The nanobody covered a surface of strands, flanked by helices and loops, on a PD-(D/E)XK endonuclease-like domain-containing protein from Nitrososphaerota. All structures and outcomes described here are predictions from models, and none has been checked in the laboratory.

Target sequence: MIKINRENDITLLSASVTDFADSLGYCEYKIPLSIQGVKPKPSQSLIQGTKAHHEEERYEQEYVELEPISIEQIKDKEEDIEFARENIHSTLMVPFEFRSENVLVSLSGRIDKIMRINETLIVQDDKFAGKPQIYDLKTQPYPSQLLQVLAYLNSSYAAKRHANHEDYFEMPHTKKKWQIRICDRKTREPYKIFSGFQDAFSLHYLHTSLEKFTTISLGITNPEHHNSINKCNACNLKSLCDQRL

Starting nanobody: QVQLVESGGGSVQAGGSLRLSCAASGKFDSIKILGWFRQAPGKEREGVAALFTLFLSGYYADSVKGRFTVSLDNAKNTVYLQMNSLKPEDTALYYCAALRRNTPRPLSEGEYDYWGQGTQVTVSA

Predicted structure:
């Protein structure tokens, strides 16, 4: 949920990485709906989607309960991997100034896997698709998927959800790389992998998307409609959205 | 480990300008926020400005907005504080600080892990 807090001469805009990514990468009208507290009612399709998501969370929780793979063990078994951690909490903070007021955007997230290989920081996110074949001809991930990993890639990292100073850890690196694995929801096996290095274009894309997210959230600009019937038909807010095609 | 050395302090008349420098050595690529703080005699140390390194974005206390600018020279690992339209109340010992994590309180001294020794700025009426 998107939250706006004004205190101590600062406007703090707090949201999840997925609130940001699903709005700017899928439908900008999710922003005002989230601020208004609109939540989808349970439905057959939503219940099925919730089950799939719940299984993903349970799988991740069960995997997290295992001891983390040590850097030394990973290095010995996978030749180039120097470090790997799973279920890492991320925080991205970006300041903006509008009408001479400081605005700080704070995005919180959870990263499936973070790795360091040959001085490269790699963020990996797994997506469980019911029909992974829809990706067969795609050469790039969906924009929401890309924005999500770009936010992770540029965050601070901690092993705990409510970390204090001592719980943050560094990932020294000279390059940053994102990786998205499209996994079959049923078999839970990887089906297709997208990846890319962070460059000036991806940084600009992240920055301008964050700015737009902020200005829409603060009511400075209006959301822009994607004008796609297919997106509206697949939207988890379709029954509650008064902008639906 | 990050080591910070400030320079560029001095005396200037009110209305003048001064540029402070903070040279960083060590693991500079891990720094998320670079802050400038100041302490006037008999006063508590206060945050003045911060630079978020991700997009080189500045964040400023209300008392210095429009007058002070932070910037970074990546080639020299040096952050600058350009101070314009200086006032006698800007007289203080100025410190550079570094933080390897994000914080919603970029002007709070308690958030910062690494500190320089400070450089004196004196603004005469």

Residues are numbered sequentially along each chain, without an antibody numbering scheme. At the start, the binder's CDR2 lay over the target strand around Met93 and Pro95 and reached the helix bearing His207. CDR3 shared Met93 and extended toward the target's Ser156, His165 and Glu170. Each candidate was compared with the parent sequence, meaning the best design up to that point.

The first candidate combined R101H and T103S in CDR3, and predicted binding was reduced. Binder Arg101 had rested against target His165 and Tyr168, whereas the shorter histidine kept only Tyr168. Its neighbour Arg100 also stopped packing against target Glu170. Serine at 103, like threonine, only grazed the target's Met93 and Leu104. Neither edit could be blamed individually.

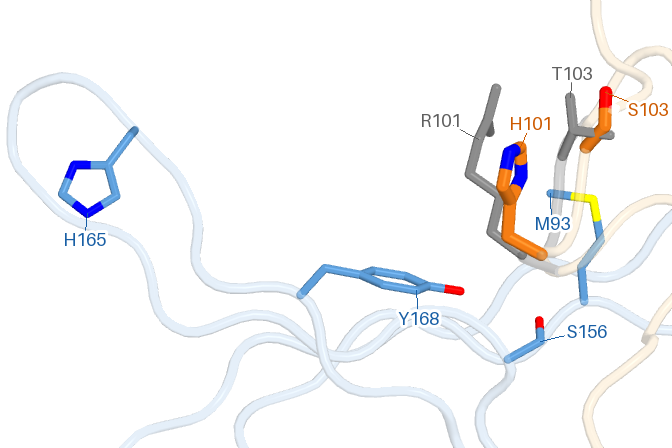
R101H and T103S near target Met93, Ser156, His165 and Tyr168, with old side chains in gray, new ones in orange and target residues in blue. Here and below, any dashes link polar atoms that lie close in one sampled model; the text follows the consensus of the predictions, so the two can differ.

With R101Y and N102M, predicted binding was essentially unchanged. Tyrosine preserved the contacts with target His165 and Tyr168. Methionine kept the packing against target Met93 and the main-chain hydrogen bond to Ser156, but lost the asparagine's bond to the Thr91 backbone and its side-chain bond to Ser156. Those bonds may have been dispensable, or the paired edits may have offset each other.

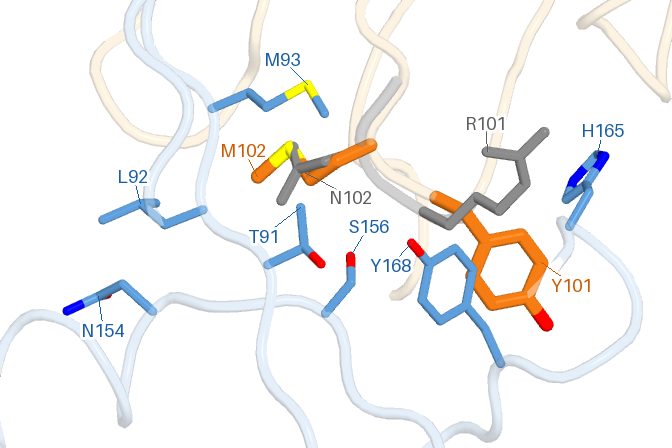
R101Y and N102M beside target Thr91, Met93, Ser156, His165 and Tyr168.

R101P alone made the modelled interface deteriorate. Proline gave up target His165 and Tyr168 and merely brushed Ser156. Its ring also restricts the backbone, which may have been unfavourable next to binder Asn102 and its hydrogen bonds.

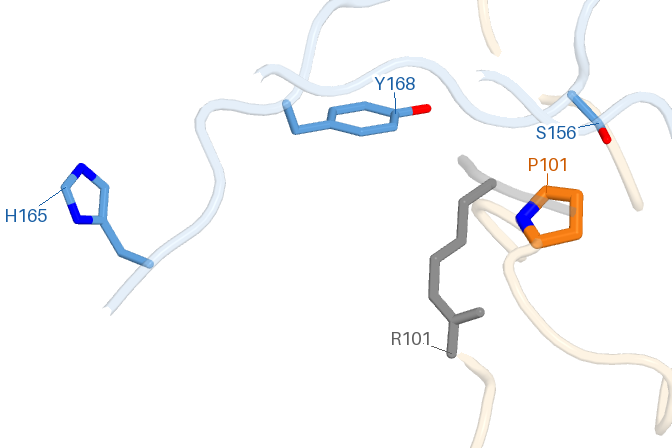
R101P with target Ser156, His165 and Tyr168.

F52L in CDR2, together with R101L, sharply reduced predicted binding. The binder could no longer be placed reliably on the target, so there were no new contacts to interpret. Binder Phe52 had covered target Met93, Pro95 and Leu104. Losing a broad ring from that hydrophobic patch was a plausible cause, although the accompanying loss of Arg101 left this uncertain.

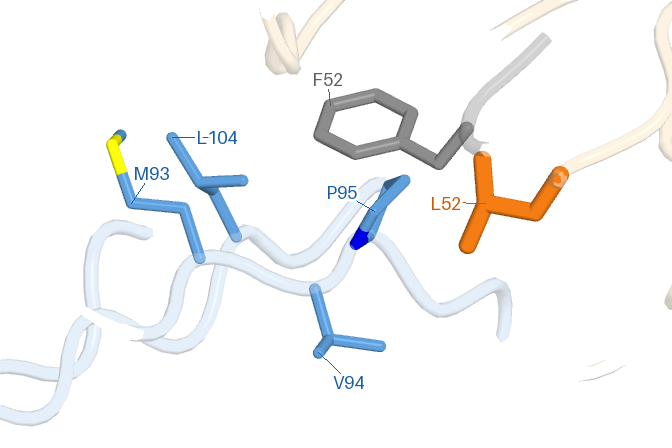
F52L at target Met93, Val94, Pro95 and Leu104.

The CDR3 edits N102D and D113Q improved predicted binding. Aspartate at 102 hydrogen-bonded to the backbone of target Met93 in place of Thr91, while retaining the Met93 packing and the bonds to Ser156. A carboxylate is a good acceptor for a backbone NH, which may have suited this strand. Elsewhere, binder Lys32 gained a bond to the backbone of target Asn154, and Phe55 lost touch with target Leu210. Position 113 had no stable target contact before or after, but its contribution was not isolated. Both edits entered the parent sequence.

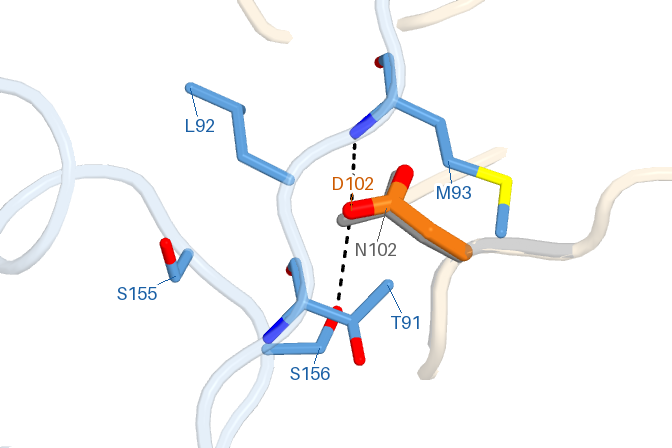
N102D among target Thr91, Leu92, Met93, Ser155 and Ser156.

When D29Y in CDR1 was paired with F55L in CDR2, the modelled interface deteriorated markedly. Position 29 lay against target Pro172 with either side chain. Binder Phe55 had fitted among target Val94, Leu203, Leu206 and His207, and leucine no longer reached Leu206. Poorer filling of this site could have contributed, as could the bulkier, uncharged residue at 29.

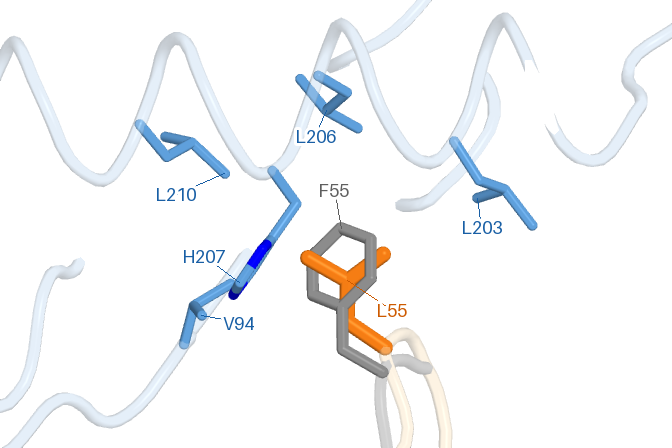
F55L facing target Val94, Leu203, Leu206, His207 and Leu210.

R101G left predicted binding about where it was, and arginine stayed. In this parent's model, binder Arg101 only skimmed target Ser156. Glycine lightly touched Ser156 and Tyr168, and binder Phe55 regained target Leu210. Since the side chain could be removed here, the earlier proline penalty more likely reflected backbone constraint than lost contacts.

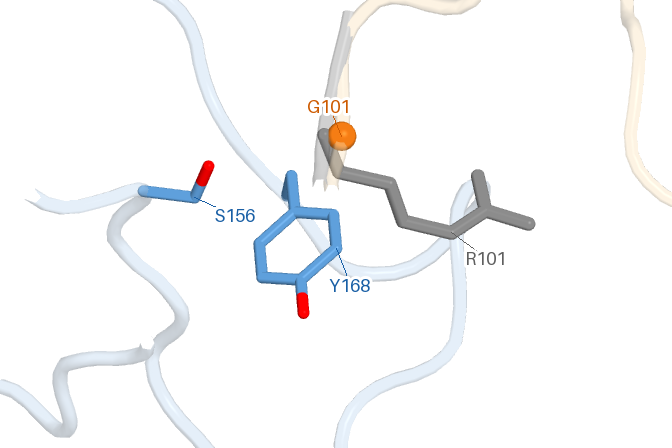
R101G near target Ser156 and Tyr168.

S57R in CDR2 improved the modelled interface and was carried forward. Serine had contacted only target Pro95. Arginine kept that contact, extended along Phe96 and hydrogen-bonded to His207. Its long aliphatic stem and polar tip probably let it span the distance from strand to helix. Binder Arg101 also gained a hydrogen bond to target His165, while binder Asp102 lost its side-chain bond to Ser156.

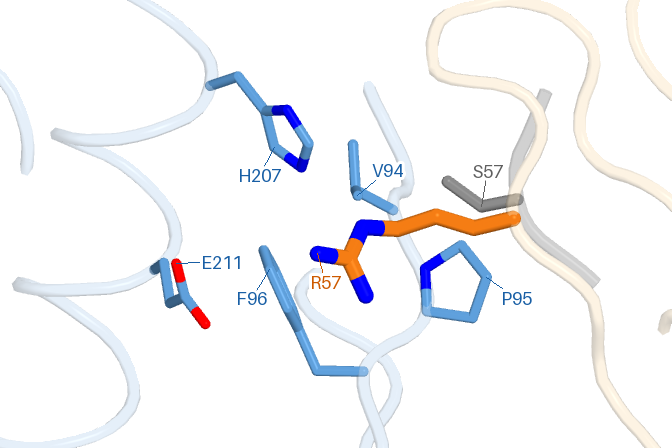
S57R with target Val94, Pro95, Phe96, His207 and Glu211.

Predicted binding improved with Y59L, which also joined the parent sequence. Leucine touched the same target residues as tyrosine, namely Ile10, Pro95 and Asn102, so the local contacts did not explain the gain. In CDR3, however, Pro104 gained contact with target Leu12, and Pro106 with target Ile10. The smaller side chain may have allowed that loop to settle closer.

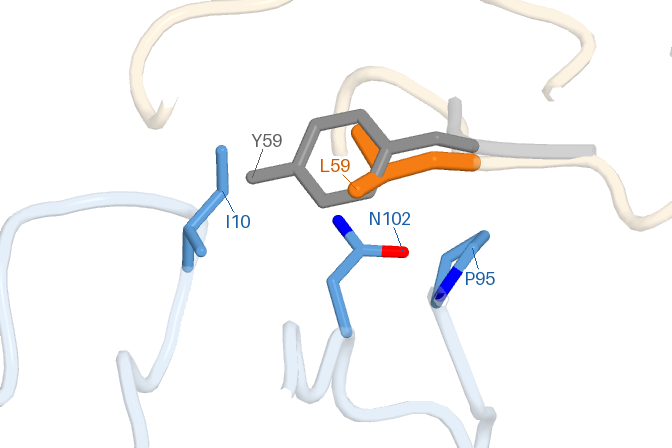
Y59L against target Ile10, Pro95 and Asn102.

F55L, this time by itself, reduced predicted binding. Leucine retained target Val94 and His207 but lost Leu203 and Leu206, and a new contact between binder Ser30 and target Glu170 did not compensate. The phenyl ring appeared to fill the site between strand and helix better. The decline was smaller than with D29Y included, although the different parents prevented a direct comparison.

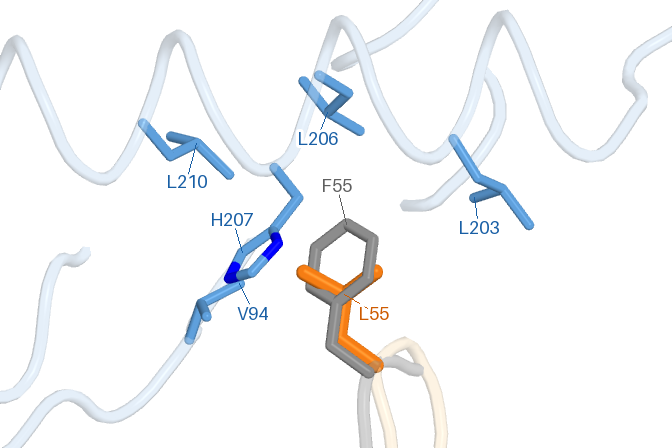
F55L beside target Val94, Leu203, Leu206, His207 and Leu210.

The reversions L59Y and D102N caused the modelled interface to deteriorate. Tyrosine kept leucine's partners, while asparagine moved its hydrogen bond from the backbone of target Met93 back to Thr91. Binder Lys32 gained contact with target Ser156, but other interactions disappeared: binder Pro106 with Ile10, Asp62 with Asp9, and the bond from Arg101 to His165. The result fitted the earlier preference for Leu59 without separately establishing the value of Asp102.

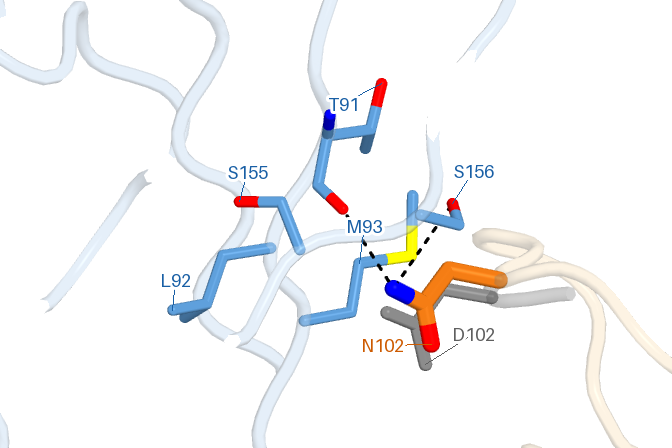
D102N with target Thr91, Leu92, Met93, Ser155 and Ser156.

F52W made no clear difference to predicted binding and was not kept. Tryptophan preserved the contacts with target Pro95 and Leu104, but exchanged packing against Met93 for a hydrogen bond to its backbone. The patch seemed to accommodate a larger ring without rewarding it.

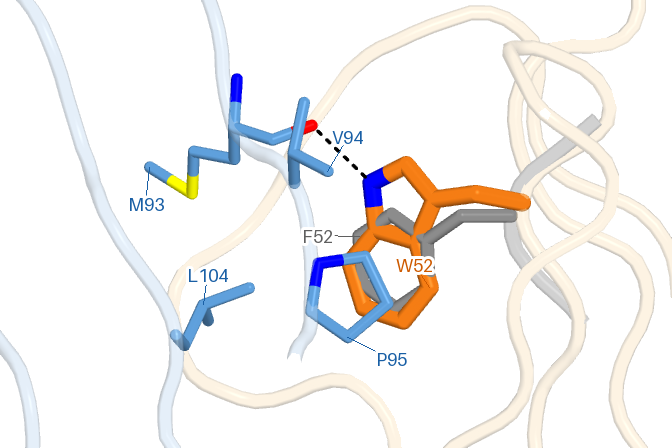
F52W over target Met93, Val94, Pro95 and Leu104.

After F52Y, predicted binding was also unchanged, and phenylalanine remained. Tyrosine covered the same target Met93, Pro95 and Leu104, while binder Arg57 lost a hydrogen bond to the Pro95 backbone. The added hydroxyl offered no evident advantage.

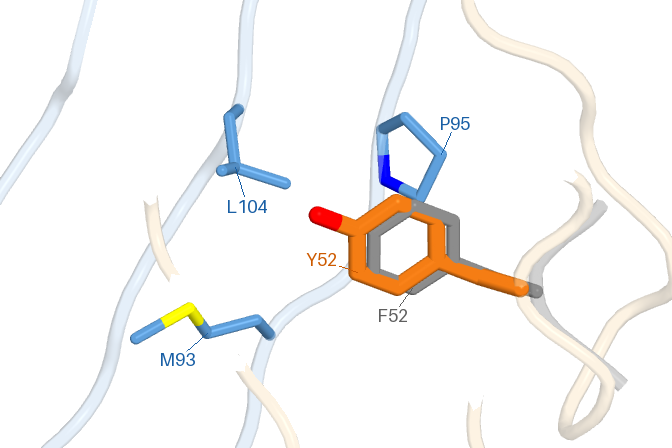
F52Y over target Met93, Pro95 and Leu104.

With E111T in CDR3, the modelled interface held steady, and the edit was not adopted. Glutamate had only marginal contact with target His165, and threonine had no persistent partner, consistent with a peripheral position.

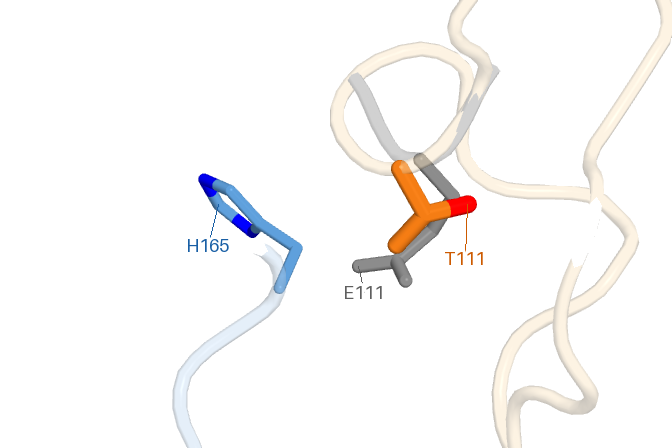
E111T near target His165.

The best design carried S57R, Y59L, N102D and D113Q. Its predicted binding was greatly improved over the start, and its interface was modelled with confidence.

Final nanobody: QVQLVESGGGSVQAGGSLRLSCAASGKFDSIKILGWFRQAPGKEREGVAALFTLFLRGLYADSVKGRFTVSLDNAKNTVYLQMNSLKPEDTALYYCAALRRDTPRPLSEGEYQYWGQGTQVTVSA

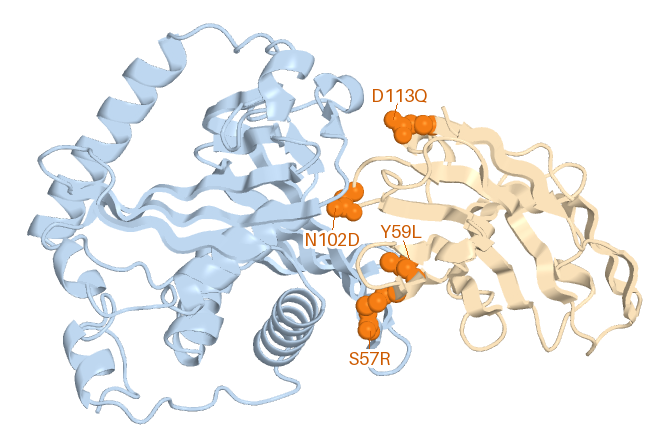
The final complex, with the target in pale blue, the binder in pale orange and side chains that differ from the start as orange spheres.

For this target, the predictions favoured a hydrophobic CDR2 core with hydrogen bonds around it. Binder position 52 accepted phenylalanine, tyrosine or tryptophan over the target's Pro95 and Leu104. Position 55 did better with phenylalanine against target Val94, Leu203, Leu206 and His207. Position 57 favoured a long hydrogen-bond donor, arginine, reaching target His207, and position 59 favoured compact leucine beside target Ile10. In CDR3, aspartate at 102 suited the target's Met93 backbone, although its benefit was seen only alongside other edits. Binder Lys32, bonded to the backbone of target Asn154 and Ser155, and Arg100, in a salt bridge with target Glu170, were retained but never varied. Positions 101 and 111 offered some latitude. The predictions argued against leucine at 55 and proline at 101 and, less conclusively, against giving up the aromatic ring at 52.